Researcher: The target, a Cas4 family exonuclease from Klausavirus, ends in a phenylalanine that lies between the two chains of our antibody Fv.

The target sequence is: MTTYPQPLRDLATLVVTAQHAWTTETELQASIAETLKAAGLDPTREVVLSGGLGRVDLMVGKVGVEVKIKGSWQQLTRQVMRYTHAPEIGALLVITTKAAHAQNVPVQANGKPILTVFLNGAF

The starting design is: VH: QITLKESGPTLVKPTQTLTLTCTFSGFSLSTTRVRYSWIRQPPGKALEWLASIDSDDEKVNNPSLKSRLTVTKDTSKNQVVLTMTNMDPVDTATYYCARRAYDPSYGFLEDIWGQGTLVTVSS VL: DIQMTQSPSSLSTSVGDRVTITCRASQDILYSVAWYQQKPGKAPKLLIYAASNLASGVASRFSGSGSGTDFTFTISSLQPEDVATYFCQQKFLPYRTFGQGTKLEIK

Predicted structure:
Amino acid sequence: MTTYPQPLRDLATLVVTAQHAWTTETELQASIAETLKAAGLDPTREVVLSGGLGRVDLMVGKVGVEVKIKGSWQQLTRQVMRYTHAPEIGALLVITTKAAHAQNVPVQANGKPILTVFLNGAF
Amino acid sequence: QITLKESGPTLVKPTQTLTLTCTFSGFSLSTTRVRYSWIRQPPGKALEWLASIDSDDEKVNNPSLKSRLTVTKDTSKNQVVLTMTNMDPVDTATYYCARRAYDPSYGFLEDIWGQGTLVTVSS
Amino acid sequence: DIQMTQSPSSLSTSVGDRVTITCRASQDILYSVAWYQQKPGKAPKLLIYAASNLASGVASRFSGSGSGTDFTFTISSLQPEDVATYFCQQKFLPYRTFGQGTKLEIK
Repeated sequence: MTTYPQPLRDLATLVVTAQHAWTTETELQASIAETLKAAGLDPTREVVLSGGLGRVDLMVGKVGVEVKIKGSWQQLTRQVMRYTHAPEIGALLVITTKAAHAQNVPVQANGKPILTVFLNGAF
Repeated sequence: QITLKESGPTLVKPTQTLTLTCTFSGFSLSTTRVRYSWIRQPPGKALEWLASIDSDDEKVNNPSLKSRLTVTKDTSKNQVVLTMTNMDPVDTATYYCARRAYDPSYGFLEDIWGQGTLVTVSS
Repeated sequence: DIQMTQSPSSLSTSVGDRVTITCRASQDILYSVAWYQQKPGKAPKLLIYAASNLASGVASRFSGSGSGTDFTFTISSLQPEDVATYFCQQKFLPYRTFGQGTKLEIK
């Protein structure tokens, strides 16, 4: 039985229960950041990770948040796997509008949980 | 007002291929992201989700039925089509189409279901 | 594949009674459960989304709770028009699964 840490679950729940307005990925990232901020959290946007490991869309504490509206699940998987090597990352939250991401991105890497949320509502 | 209506044969012989069409009418939301789903329900039994297709032609099939299902859409005709191969009497069910839309100004819109069409599979 | 185990399969009770229906998910699905009401010959109607949120236009006697794997749907005071079959649905994965349903009847 897969169980996610409570901080990761809390962030995911805030995102999926809010209404988001977007046309672009940047707009969705901003909408998510505002949702988290309204809930009393302190998200940091566009965070560069140590060791040249990349840039995550948002950080809340040690949770990295990556937002995707396009792209292959293989590319996303390589990206999130890379992020799990960063000491700043204790867990990853992936917010996606693509079913292939939600079906195929692994649930953990390097001992760090990866929770992928499919942002496509009731169906 | 947007409505959905399922159409196709009501009687199919075993081994035949079922083709169902979902026709939607009313206001077309050209800037709206939409996902159409097919769901079935055998008489007196549980709902079973079959497949979906979104605005970008991303498809999701029920893993237990995926080799039998094809979902396509034709936005110029306002239609979504389900094809299900090798029909069997156990596939007798009411088949529904359903829609979820996203509007950049309003977020996720209310889910809309068709009224359903009963398909009987018998020799 | 996520299985949703719903109980009871049927329930017969009186107008005014509190009704409780449960669903258990085969894995942690956070709050990603919806509850539907279905009357004979009709398409399902969404009542509850994200475990506890009332859908638009739904009476306040309906409620939901739970997270993780265990979810509860409640009718605080059963009305005659609530005779229906009720289904839970997981929305955590893109391919959805429904519970087996609970047929609710009035004594």

What surrounds that phenylalanine?

Modeller: Numbering sequentially along each chain, it is target F123, and it meets heavy-chain S37, A98, D111 and W113 and light-chain R96. All structures here are modelled, and every statement about binding comes from a prediction, with nothing measured.

Researcher: What happens with heavy-chain E58K+R100F, in CDR-H2 and CDR-H3?

Modeller: Computed binding goes down sharply. Heavy-chain E58 lies against target K98 and A99 and hydrogen-bonds to the backbone of A99 and A100, while heavy-chain R100 contacts target G121 and A122. The mutant cannot be placed reliably, so its contacts are unknown. Lysine may repel target K98, but neither mutation can be blamed alone.

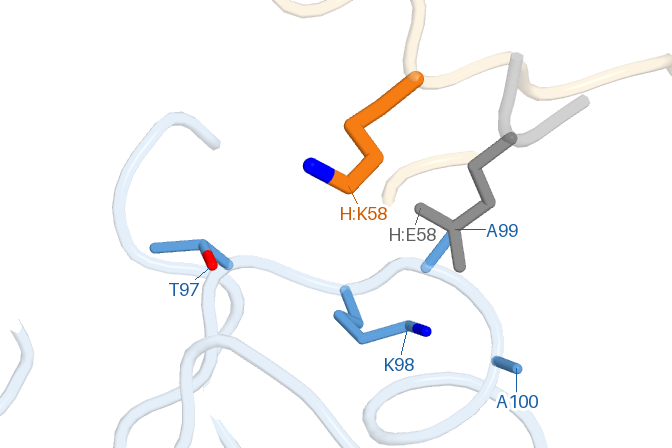
Heavy-chain E58K near target T97, K98, A99 and A100, with the old side chain gray, the new one orange and target residues blue. Only one of the repeated predictions is pictured each time, with dashes for its possible hydrogen bonds; only those that persist from model to model count as bonds in the text.

Researcher: And heavy-chain R100S + light-chain N53T, the latter in CDR-L2?

Modeller: Computed binding goes up, and this design becomes the running best. Serine gives up the arginine's contacts with target G121 and A122, and light-chain position 53 has no lasting contact either way. The contacts don't explain the gain or show which mutation supplies it.

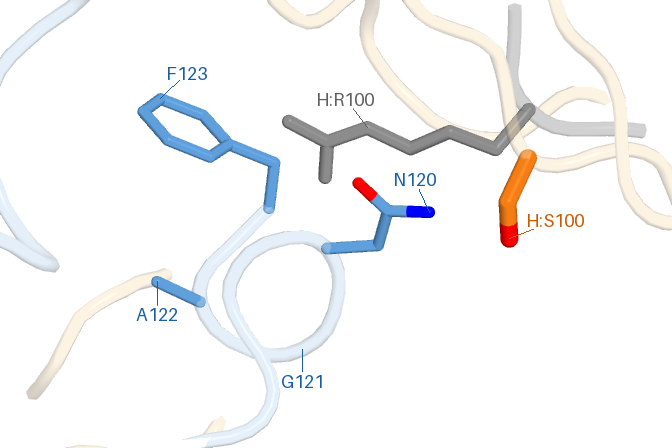
Heavy-chain R100S beside target N120, G121, A122 and F123.

Researcher: What about light-chain Y49F, in the framework?

Modeller: Computed binding is essentially unchanged, so tyrosine stays. Neither ring steadily engages the target, and a new contact between heavy-chain F108 and target G121 brings no evident benefit.

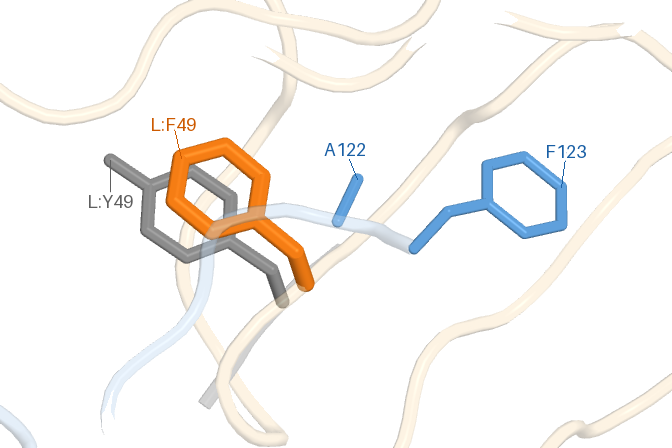
Light-chain Y49F with target A122 and F123.

Researcher: How does light-chain Y31I fare in CDR-L1?

Modeller: It is computed to be favorable and joins the running best. Tyrosine rests on target T13 alone, whereas isoleucine reaches T13, V16 and T17. Its compact, branched shape probably fits better among the methyl groups on this helix face.

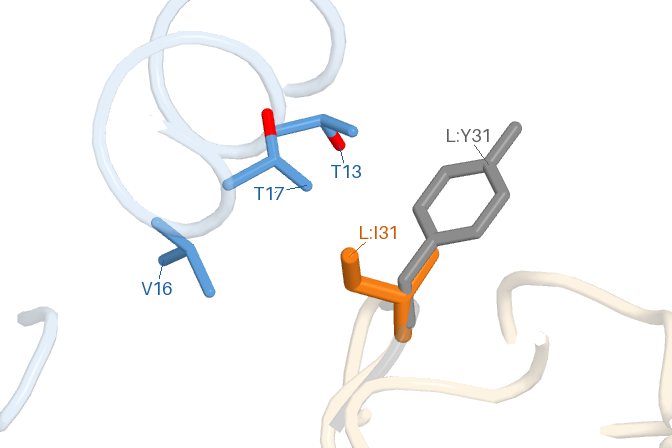
Light-chain Y31I with target T13, V16 and T17.

Researcher: What does heavy-chain R35Y do in CDR-H1?

Modeller: It is computed to be strongly unfavorable, so arginine remains. Arginine only grazes target A99 and F118. Tyrosine settles against F118, but light-chain R96 loses its packing and backbone hydrogen bond with target G121. The rigid ring may disturb how the target's tail sits between the chains.

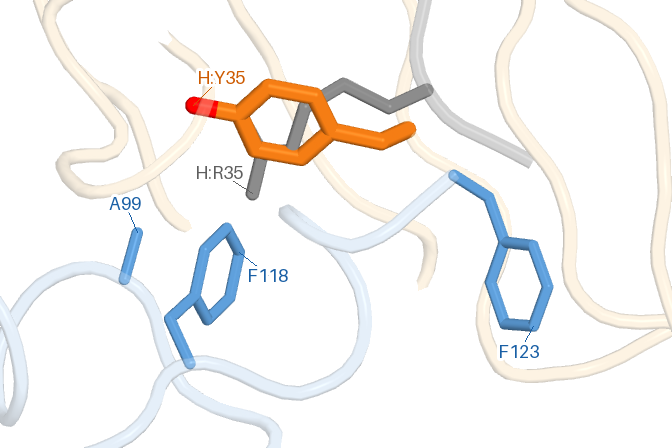
Heavy-chain R35Y near target A99, F118 and F123.

Researcher: And the charge reversal light-chain D28K, in CDR-L1?

Modeller: Computed binding drops steeply, and the mutation is discarded. Aspartate contacts target Y4 and forms a salt bridge with R9. Lysine instead puts a positive charge beside R9, likely turning attraction into repulsion. Light-chain L30 gains contact with target A12, but heavy-chain Y102 loses its hydrogen bond to the target H20 backbone.

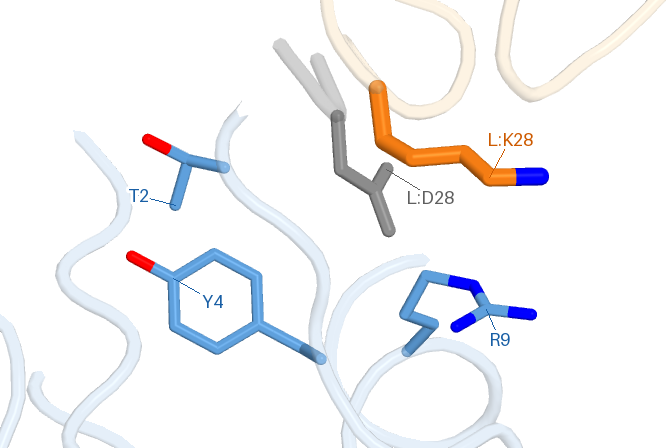
Light-chain D28K with target T2, Y4 and R9.

Researcher: Suppose we combine heavy-chain S100R + light-chain K91R, in CDR-H3 and CDR-L3.

Modeller: Computed binding holds level, and neither is kept. Serine only brushes target F123, and the restored arginine contacts A122. Meanwhile, light-chain K91 touches target G121, but its replacement has no steady partner. The effects can't be separated, though arginine at heavy-chain 100 is evidently tolerable in this pairing.

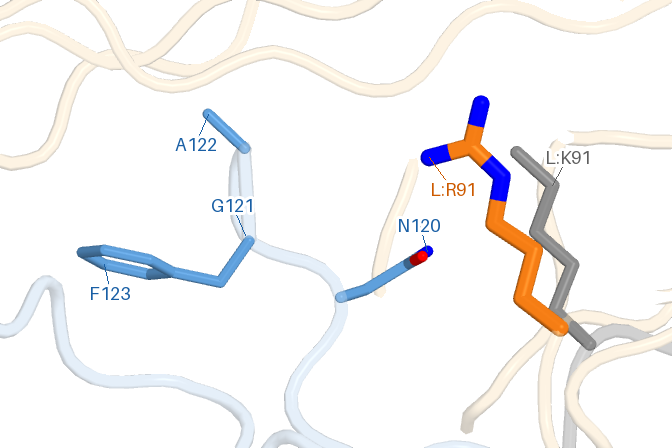
Light-chain K91R near target N120, G121, A122 and F123.

Researcher: What about heavy-chain R33K, in CDR-H1?

Modeller: It is computed to be neutral, leaving the running best as it is. Arginine leans on target W22 and lysine makes no persistent contact, which suggests this particular interaction contributes little.

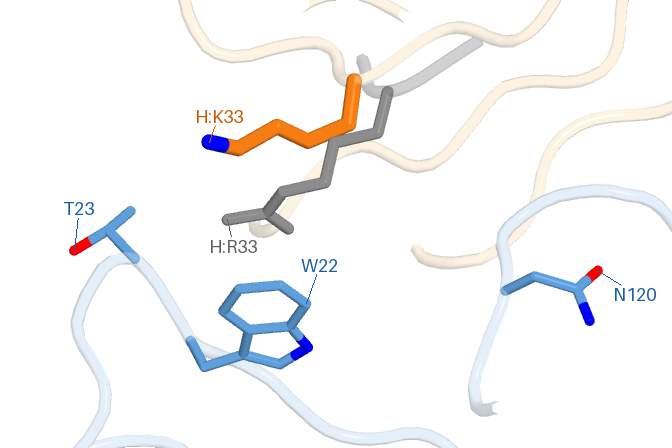
Heavy-chain R33K with target W22, T23 and N120.

Researcher: And light-chain S32L, in CDR-L1?

Modeller: Computed binding goes up, so leucine is carried forward. Serine has no stable target contact, while leucine spans V16 and A122. The longer nonpolar side chain plausibly fills a hydrophobic gap between the target's early helix and its tail.

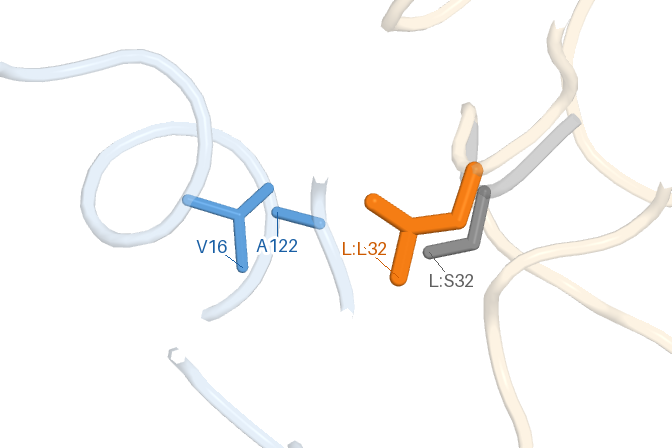
Light-chain S32L with target V16 and A122.

Researcher: Does heavy-chain A101R, in CDR-H3, change anything?

Modeller: Computed binding stays about the same, and alanine is retained. Neither residue holds on to the target, which may be why the extra bulk and charge are tolerated. Neighboring heavy-chain Y102 picks up target F123 without apparent advantage.

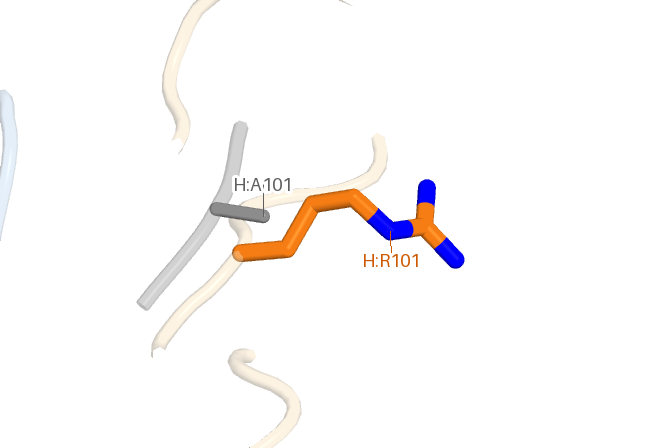
Heavy-chain A101R, with no target residue close enough to draw.

Researcher: How about shortening the CDR-H2 acid with heavy-chain E58D?

Modeller: The design is computed to be on a par with the running best, which keeps glutamate. Aspartate still contacts target K98 and hydrogen-bonds to the A99 backbone, but loses the A99 packing and A100 bond. The salt bridge from heavy-chain D56 to target K98 also goes, and heavy-chain Y102 trades target W22 for Q19. Keeping a carboxylate here may matter more than its exact reach.

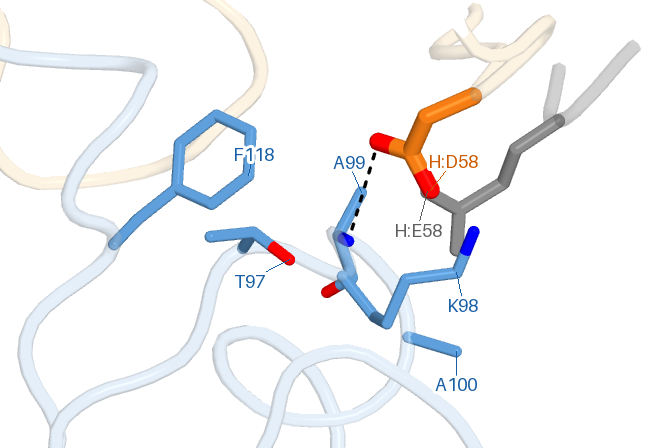
Heavy-chain E58D among target T97, K98, A99, A100 and F118.

Researcher: What happens with light-chain P94L, in CDR-L3?

Modeller: Computed binding goes far down, so proline stays. It nestles against target A99, A102, Q103 and F118, whereas leucine keeps only A99 and F118. The compact ring seems to match this surface better. New contacts elsewhere, including heavy-chain V60 with target Q103, don't compensate.

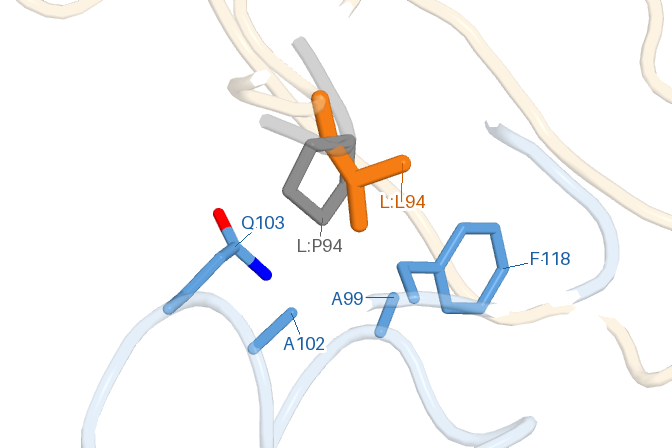
Light-chain P94L with target A99, A102, Q103 and F118.

Researcher: And light-chain K91Y, in the same loop?

Modeller: There is no real shift in computed binding, and lysine remains. In the running best it contacts target A122 and F123 and hydrogen-bonds to the F123 backbone. Tyrosine lies against G121 and A122 instead. New hydrogen bonds, from heavy-chain F108 to target Q19 and light-chain Q89 to target A122, may offset the loss.

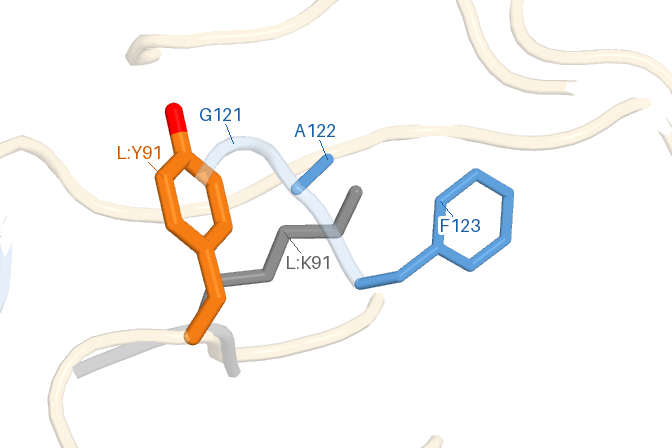
Light-chain K91Y beside target G121, A122 and F123.

Researcher: What about heavy-chain E58V+G107Q, in CDR-H2 and CDR-H3?

Modeller: The pair is computed to be highly unfavorable and is dropped. Valine cannot make glutamate's hydrogen bonds and scarcely reaches target K98, A99 and A100. Heavy-chain position 107 only skims target Q19 before and after, and heavy-chain Y102 loses its bond to target H20. Losing the acid is a plausible cause, although glutamine could contribute.

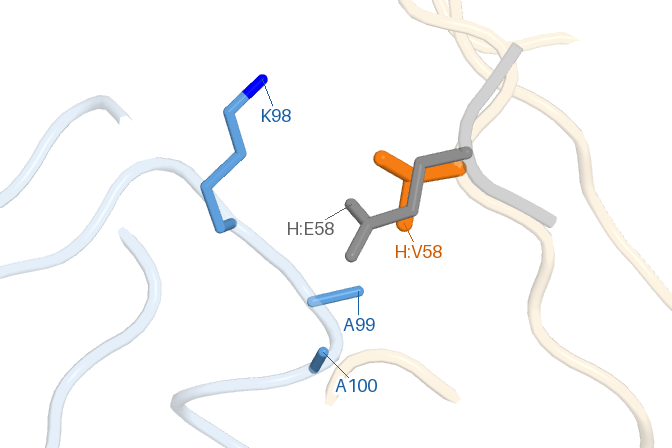
Heavy-chain E58V with target K98, A99 and A100.

Researcher: How does heavy-chain Y102I do in CDR-H3?

Modeller: Computed binding goes down, so tyrosine is kept. It hydrogen-bonds to the target H20 backbone and rests against W22. Isoleucine, lacking both ring and hydroxyl, contacts target N120 and G121 instead. That appears a poor exchange, even with a new backbone hydrogen bond between light-chain D28 and target T2.

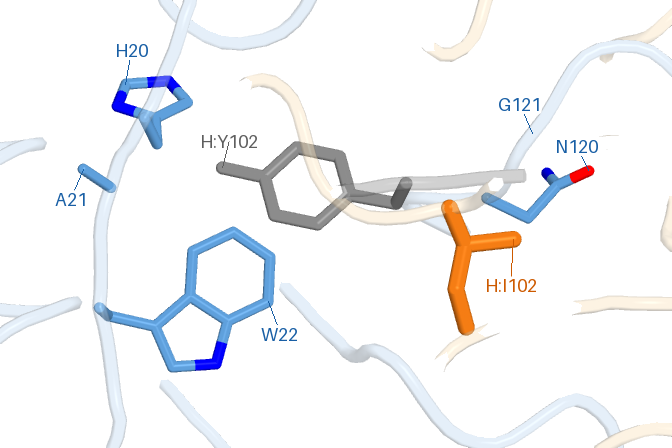
Heavy-chain Y102I near target H20, A21, W22, N120 and G121.

Researcher: And light-chain P94A, in CDR-L3?

Modeller: It is computed to be unfavorable, and proline stays. Alanine preserves the contacts with target A99, Q103 and F118 but loses A102. The penalty is milder than leucine's, consistent with a tight site that suits a small residue, and perhaps with proline stiffening the loop.

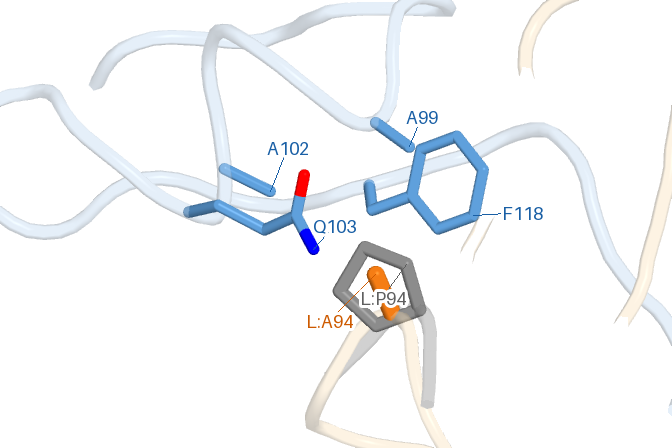
Light-chain P94A with target A99, A102, Q103 and F118.

Researcher: Which design is best overall?

Modeller: The one carrying heavy-chain R100S and light-chain Y31I+S32L+N53T. Its computed binding is far above the starting design's, and its interface is predicted with confidence.

Its sequence is: VH: QITLKESGPTLVKPTQTLTLTCTFSGFSLSTTRVRYSWIRQPPGKALEWLASIDSDDEKVNNPSLKSRLTVTKDTSKNQVVLTMTNMDPVDTATYYCARSAYDPSYGFLEDIWGQGTLVTVSS VL: DIQMTQSPSSLSTSVGDRVTITCRASQDILILVAWYQQKPGKAPKLLIYAASTLASGVASRFSGSGSGTDFTFTISSLQPEDVATYFCQQKFLPYRTFGQGTKLEIK

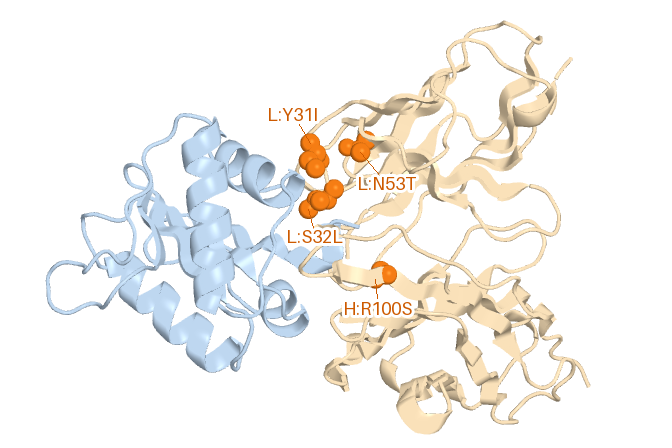
The final complex, with the target pale blue, the binder pale orange and side chains that differ from the start as orange spheres.

Researcher: So what does this target want from a binder?

Modeller: The predictions favor branched nonpolar side chains at light-chain 31 and 32, covering target T13, V16, T17 and A122. They also favor acids facing the target's positive charges: light-chain D28 at target R9, and glutamate or aspartate at heavy-chain 58 by target K98.

Light-chain 94 is best as proline against target A99, A102, Q103 and F118, and heavy-chain 102 as tyrosine at target H20 and W22. Light-chain K91 and R96 hydrogen-bond to the backbone of the target's tail, though tyrosine serves about as well at 91. Heavy-chain R100S and light-chain N53T are supported only as a pair.

The predictions argue against losing or reversing those acids, putting leucine or alanine at light-chain 94, isoleucine at heavy-chain 102, or tyrosine at heavy-chain 35. They favor filling unused hydrophobic space while preserving the charge pairing and backbone hydrogen bonds around it.